# A nanobody against a DUF503 protein, one mutant at a time

The target, a DUF503 domain-containing protein from Desulfuromonadia (possibly one domain of it): MIVGTARFDLRLHGVQSLKQKRSVIQRLLHQLRTSCPVSVAEVGHNDLLQRSLIGACIVSTSEELIDSVLRRLETKIETSGSVEMIDSETELIHYGELLH

The starting binder, a 118-residue nanobody: EVQLVESGGGLVQAGGSLRLSCAASGSTFSGIRSRWYRQAPGKQRELVASINNKGRAIYVDSVKGRFTISRDNAENTLYLQMNSLKPEDTAVYYCWDYDPENLDLDYWGQGTQVTVSS

Predicted structure:
Amino acid sequence: MIVGTARFDLRLHGVQSLKQKRSVIQRLLHQLRTSCPVSVAEVGHNDLLQRSLIGACIVSTSEELIDSVLRRLETKIETSGSVEMIDSETELIHYGELLH
Amino acid sequence: EVQLVESGGGLVQAGGSLRLSCAASGSTFSGIRSRWYRQAPGKQRELVASINNKGRAIYVDSVKGRFTISRDNAENTLYLQMNSLKPEDTAVYYCWDYDPENLDLDYWGQGTQVTVSS
């Protein structure tokens, strides 16, 4: 079992209210969920109007599938036009290859 | 004072190629993420391509397969190879990067004009 994780550190230009931020982030999360087989949520910078940390995860037995999905996710965020991606970080976590 | 300076723009016929260059003056590229943007007359500025610290490139659909972004860390230069140019690619092209001393700030080049004639 392999778990892929990603974190995307985002800047939200021109956001001036919590209502505005929620609208931008919920729209982005919806777009990501409909295009990629991942669980996604805002996981940081919740108290900053112009920042957001988005976390994502996927489980598979294939590293290639996980890597392809997480790359597609990053591309979707970068090309969305609604947010600016400052940085992205991905990890692959291997769990219990042998069950007894 | 940090400046990004684009070069390599010009007039080219449809189907032609251009290679844009962006050199950092007075500083270096951040090593995080560099981008090319473009702005056509009367349009909003749009992303064209980006490249991260590991050299992974991302392209918008309209240029994918025709444009190639690259960065030469030794020469402190960002490139955009543009092939199979179309009239729709006519725009001012801008280089972009983070301020290496303050990642909350960014730098833009002055832009280089690309004009693609039919």

The site spans a helical stretch of the target carrying Arg71, Glu74, Thr75, Glu78 and Thr79, strands carrying Arg11, Arg51 and the run from Glu84 to Glu89, and His13 in a loop. Numbering runs sequentially along each chain and follows no antibody scheme. All structures and binding effects here are model predictions, not experimental findings.

Each mutant is made from the best design so far, called the baseline, and compared with it. Substitutions are always in the binder.

## CDR2 and the target's helix

The first mutant is S50I + L105F. The binder's Ser50, in CDR2, lies against the target's Glu78 and hydrogen-bonds to it, while Leu105 in CDR3 only grazes the target's Arg11. The pair ranks far worse, and the model cannot place the binder with confidence. Isoleucine is bulkier than serine and has no hydroxyl to offer a carboxylate, which is a plausible cause, but the phenylalanine may share the blame.

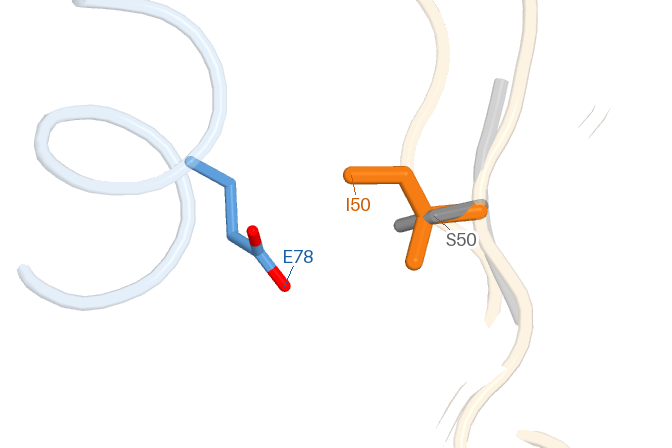
S50I beside the target's Glu78, with the old side chain in gray, the new one in orange and target residues in blue. The close-ups each come from a single predicted structure, whose polar contacts are dashed; only those that persist from model to model count as bonds in the text.

Y59K replaces a CDR2 tyrosine that just brushes the target's Thr79. It ranks about the same as the baseline. Lys59 finds no lasting partner, and the binder's framework residue Leu47 loses its contact with Thr79. Neither contact with that threonine seems to matter much, and Tyr59 stays.

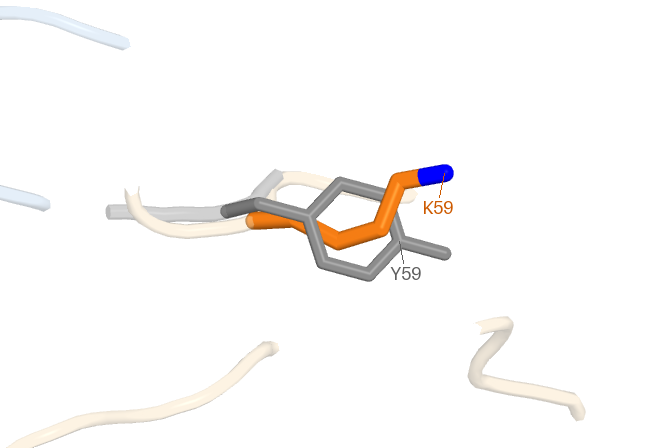
Y59K, with no target residue near enough to be drawn.

R56T + D104E alters both ends of the interface. In CDR2, Arg56 forms a salt bridge with the target's Glu74 while resting against the like-charged Arg71. In CDR3, Asp104 pairs with the target's Arg51. The prediction puts this mutant level with the baseline, so it is not kept.

Thr56 makes only faint contact with Arg71, and Glu104 reaches both Arg11 and Arg51. The binder's Asn52 and Lys54 also gain hydrogen bonds to the target's Glu74 and Thr90, respectively. These gains, along with relief from the repulsion between arginines, may offset the lost salt bridge.

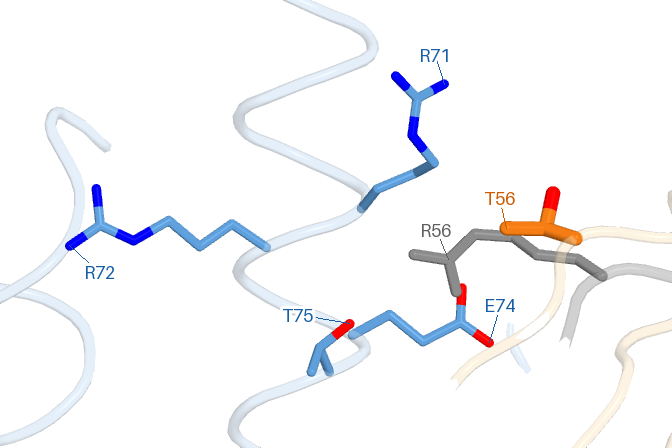
R56T with the target's Arg71, Arg72, Glu74 and Thr75.

I58N changes the CDR2 isoleucine that lies across the target's Glu74, Thr75 and Glu78. The mutant comes out far behind in the prediction, with no reliable binding position. Although those target residues are polar, their side chains contain carbon surfaces that a hydrophobic group can cover. Asparagine is close to isoleucine in size, so the loss probably reflects its polarity more than its bulk.

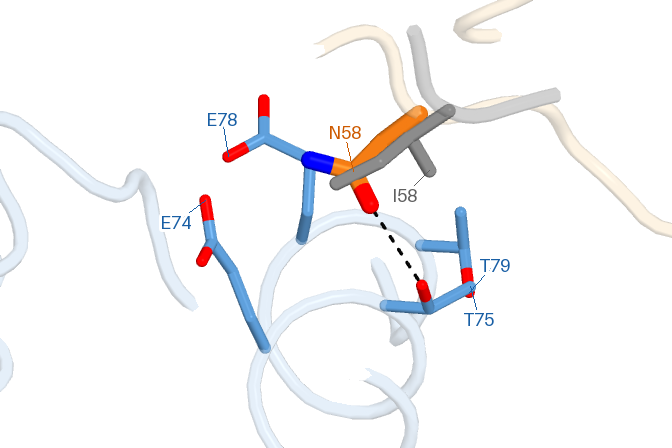
I58N with the target's Glu74, Thr75, Glu78 and Thr79.

Y59Q puts a neutral amide in place of the tyrosine that skims the target's Thr79. The ranking is essentially unchanged, and so is the baseline. Like lysine, glutamine makes no persistent contact here, suggesting that position 59 lies outside the working interface.

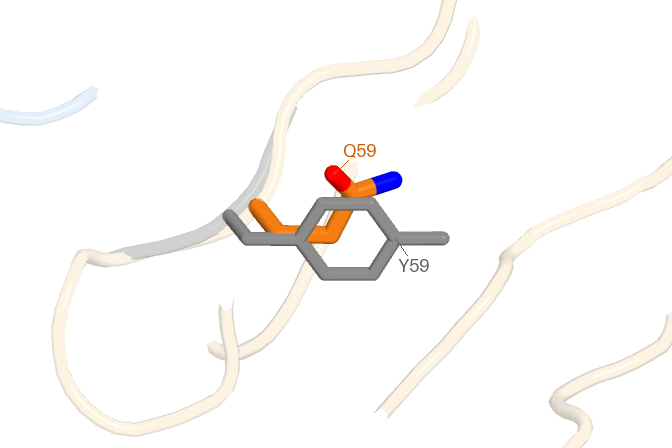
Y59Q, with no target residue within drawing range.

R33S + R56Q removes two positive charges. Arg33, in CDR1, forms salt bridges with the target's Glu74 and Glu78, and Arg56 also pairs with Glu74. This mutant ranks far worse and yields no trustworthy complex. Since Arg56 was replaced earlier without a net cost, suspicion falls on losing Arg33, or on leaving Glu74 with neither arginine. The paired substitutions cannot distinguish these explanations.

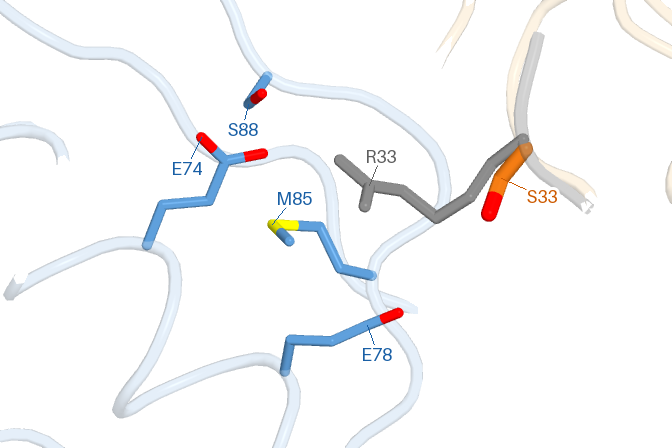
R33S, laid onto the earlier design's pose, with the target's Glu74, Glu78, Met85 and Ser88.

I58S + L103V shortens two hydrophobic side chains: Ile58, which covers the target's Glu74, Thr75 and Glu78, and Leu103 in CDR3, whose backbone hydrogen-bonds to the target's Arg11. In the prediction it falls far behind, and the binder's placement is uncertain. Valine could in principle keep a backbone bond, whereas serine gives up most of the nonpolar surface at 58. The result for I58N makes that the likelier cause, though valine is not tested alone.

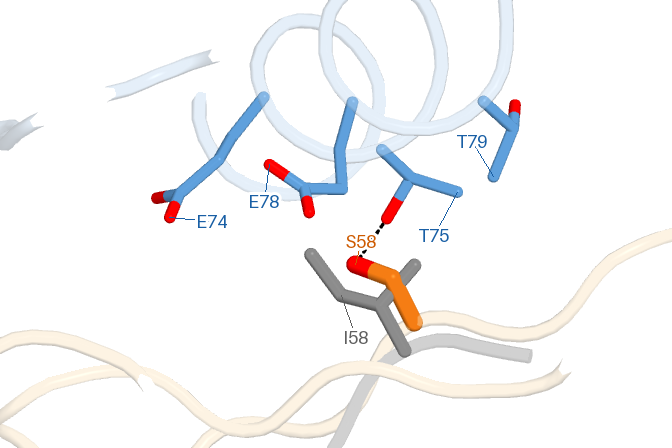
I58S with the target's Glu74, Thr75, Glu78 and Thr79.

S50R + R56M moves a positive charge within CDR2. It replaces the serine bonded to the target's Glu78 and the arginine bridged to Glu74. The result ranks far worse, again without a dependable model of the complex. An arginine near Glu78 looks attractive on charge alone, but the binder's Arg33 and Arg35 already pair with that glutamate, and a large side chain may not fit at 50. Met56 could also contribute. The starting design remains the baseline.

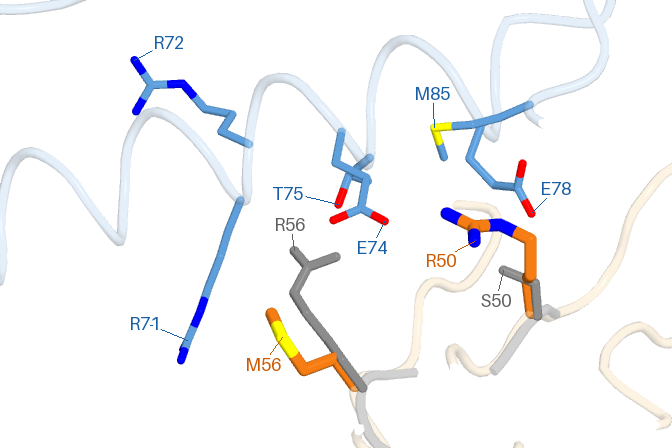
S50R + R56M, laid onto the earlier design's pose, with target residues including Arg71, Glu74 and Glu78.

## Where the helix meets the strands

Y98R replaces a CDR3 tyrosine that rests on the target's Ile86 and hydrogen-bonds to the backbone of Met85 and Ile86. It comes out ahead in the prediction and becomes the baseline.

Arg98 trades those contacts for a salt bridge with the target's Glu84, despite coming close to the positive Arg11. The binder's Asp104 gains a salt bridge with Arg11, while Arg33 loses its bridge to Glu78. The likely benefit is better charge pairing along the strands, where Glu84 starts out with no positive partner and with the binder's acidic Asp106 nearby.

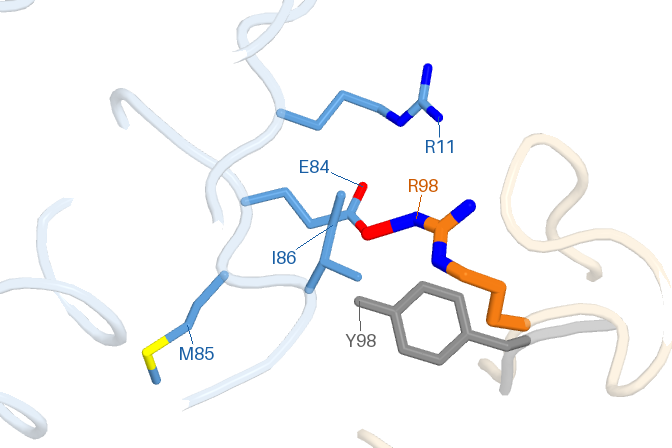
Y98R with the target's Arg11, Glu84, Met85 and Ile86.

R35K keeps the charge of a CDR1 arginine that links helix and strand, pairing with the target's Glu78 and hydrogen-bonding to the backbone of Met85. It ranks worse than the baseline and is dropped.

Lys35 preserves the salt bridge but not the backbone bond. The binder's Arg33 regains Glu78 and touches Met85, while Ser50 no longer sits snugly against Glu78. Arginine's broad guanidinium group can engage separate partners at once, and lysine's single amine apparently cannot span this gap.

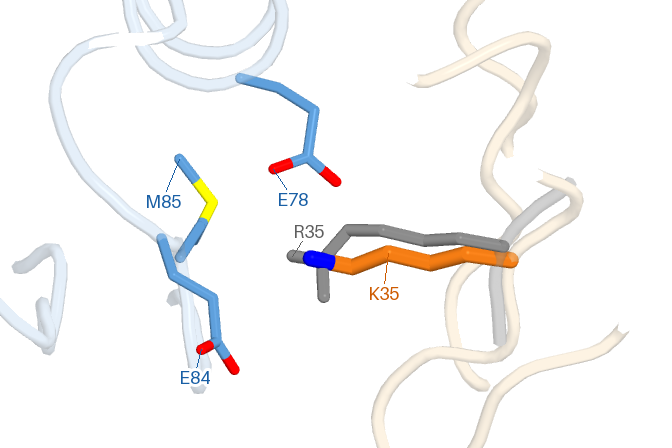
R35K with the target's Glu78, Glu84 and Met85.

I58E introduces an acid where isoleucine covers the target's Glu74, Thr75 and Glu78. This mutant lands far behind in the prediction. Glu58 still lies against Thr75 and Glu78 and even hydrogen-bonds to Thr75, and the binder's Arg33 renews its contact and salt bridge with Glu78. However, the new carboxylate sits close to Glu74.

Repulsion probably adds to the problem shared with asparagine and serine, the loss of a hydrophobic cover. A new hydrogen bond does not by itself make a better design.

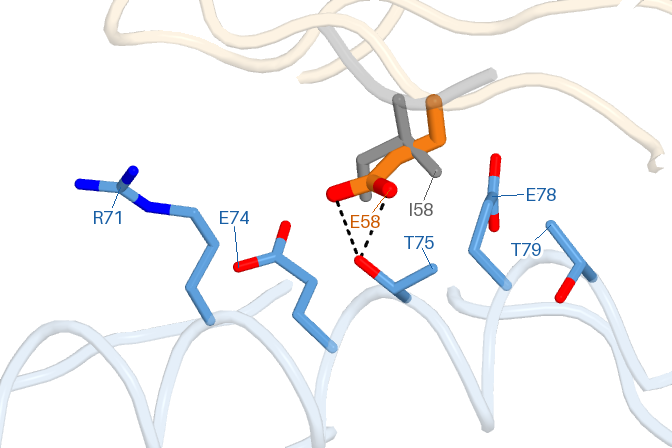
I58E with the target's Arg71, Glu74, Thr75, Glu78 and Thr79.

## Along the target's strands

W96Y + L103I makes two conservative substitutions in CDR3. Trp96 lies against the target's Glu84, and in the current baseline Leu103 only grazes Arg11. The mutant ranks better, and both substitutions join Y98R in the new baseline.

Tyr96 keeps an aromatic ring against Glu84 and adds a hydrogen bond to it. Ile103 settles against the target's Arg51 and Ile86. Elsewhere, the binder's Arg35 gains a salt bridge with Glu84, and Arg56 bonds to the backbone of the target's Arg71. A hydroxyl suits the carboxylate and a branched hydrophobe suits Ile86, so either substitution could explain the gain.

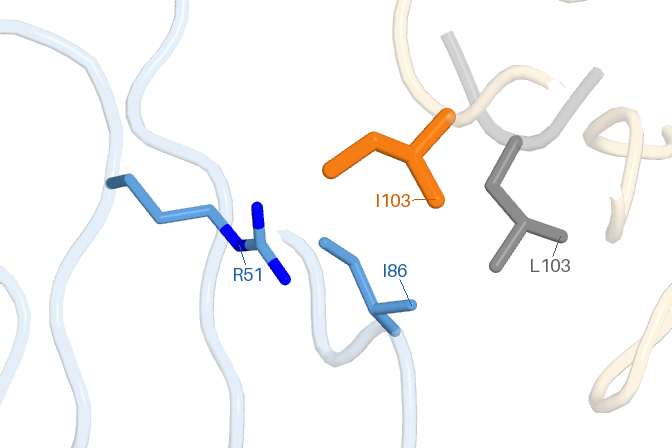
L103I with the target's Arg51 and Ile86.

R35M puts an uncharged chain in place of the arginine that now bridges the target's Glu78 and Glu84 and bonds to the Met85 backbone. It ranks far worse, and no convincing binding arrangement emerges. Methionine supplies length but neither charge nor a hydrogen-bond donor. Together with the milder loss for lysine, this suggests that position 35 needs both positive charge and arginine's reach.

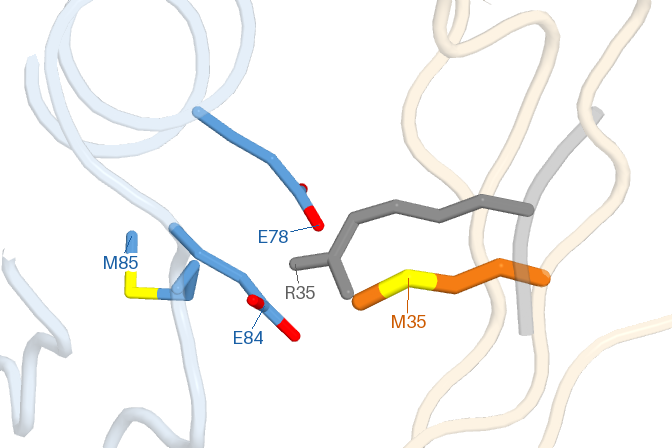
R35M with the target's Glu78, Glu84 and Met85.

R98T + D106G removes opposite charges from CDR3. In this baseline, Arg98 lies along the target's Glu84 and pairs with it, hydrogen-bonds to His13 and sits near Arg11. Asp106 has only slight contact with His13. The pair comes out behind in the prediction.

Thr98 scarcely reaches Glu84, Gly106 makes no stable contact, and the binder's Asp104 loses its salt bridge with Arg11. Losing the arginine is the simplest explanation, though glycine may also loosen the loop.

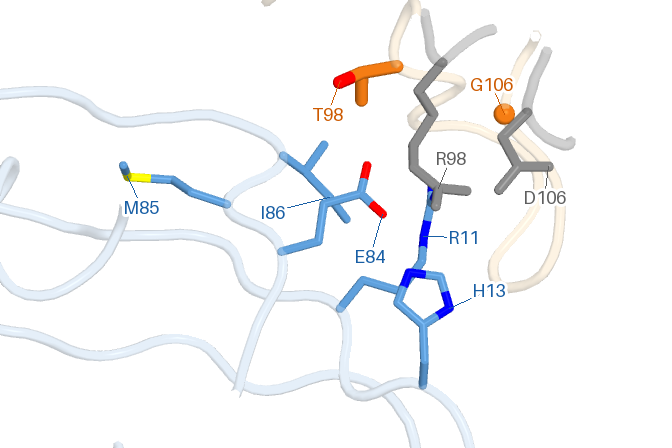
R98T + D106G with the target's Arg11, His13, Glu84, Met85 and Ile86.

D104P replaces the CDR3 aspartate that pairs with the target's Arg11. Compared with the baseline, it ranks worse. Pro104 only brushes Arg11, so the salt bridge is gone, and proline's ring may also constrain the backbone. Glutamate was tolerated here in an earlier double mutant, which fits a preference for negative charge over any particular length.

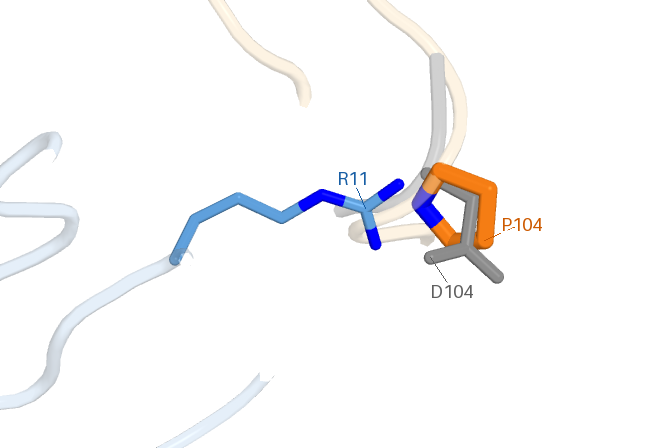
D104P with the target's Arg11.

R98L exchanges the arginine that engages the target's Glu84 and His13 for a hydrophobic side chain. The prediction places it behind the baseline. Leu98 rests on Ile86, as the original tyrosine did. The target's Arg11 loses the binder's Asp104 but gains a salt bridge with Asp106 and a hydrogen bond to the Ile103 backbone. Asp106 also comes close to the like-charged Glu84.

Tyrosine, threonine and leucine all lack the salt bridge that arginine makes from position 98, suggesting that pairing with Glu84 is worth more here than touching Ile86.

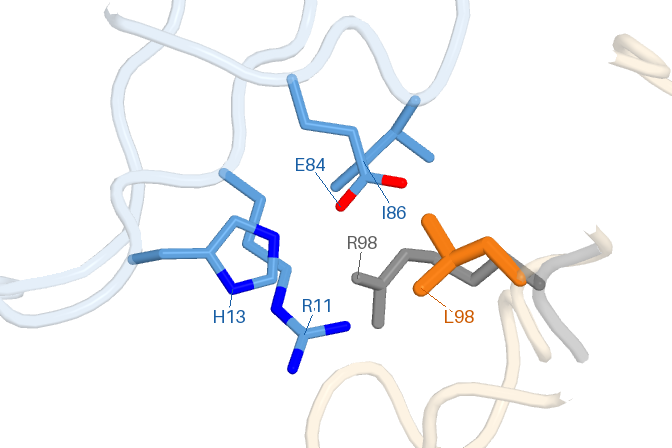
R98L with the target's Arg11, His13, Glu84 and Ile86.

## The whole interface

The best design carries W96Y + Y98R + L103I. It ranks far better than the start, although its predicted interface is only moderately confident.

Its sequence: EVQLVESGGGLVQAGGSLRLSCAASGSTFSGIRSRWYRQAPGKQRELVASINNKGRAIYVDSVKGRFTISRDNAENTLYLQMNSLKPEDTAVYYCYDRDPENIDLDYWGQGTQVTVSS

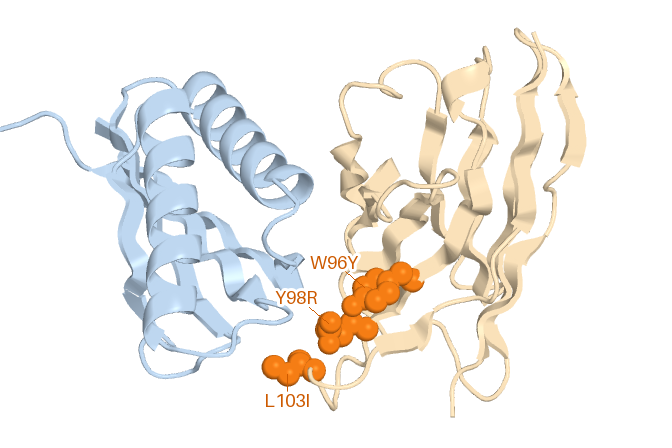
The final complex, with the target in pale blue, the binder in pale orange and the side chains that differ from the start as orange spheres.

The predictions favor a binder that meets this target's glutamates with positive charge and hydrogen-bond donors. Arginine is preferred at binder position 35, where it joins the target's Glu78, Glu84 and Met85 backbone, and at 98, where it reaches Glu84 and His13. Along the helix, the hydrophobic Ile58 covers Glu74, Thr75 and Glu78. Arg33 facing Glu74 and the small Ser50 facing Glu78 also appear worth keeping, though neither is tested alone.

On the strands, the predictions favor an acid at 104 for the target's Arg11, and the combination of Tyr96 against Glu84 with Ile103 against Arg51 and Ile86. Position 59 tolerates change, and 56 does so in one combination. The substitutions to avoid are polar or acidic residues at 58, replacements for arginine at 35 or 98, proline at 104 and, more tentatively, bulky side chains at 50 or removal of both arginines facing Glu74.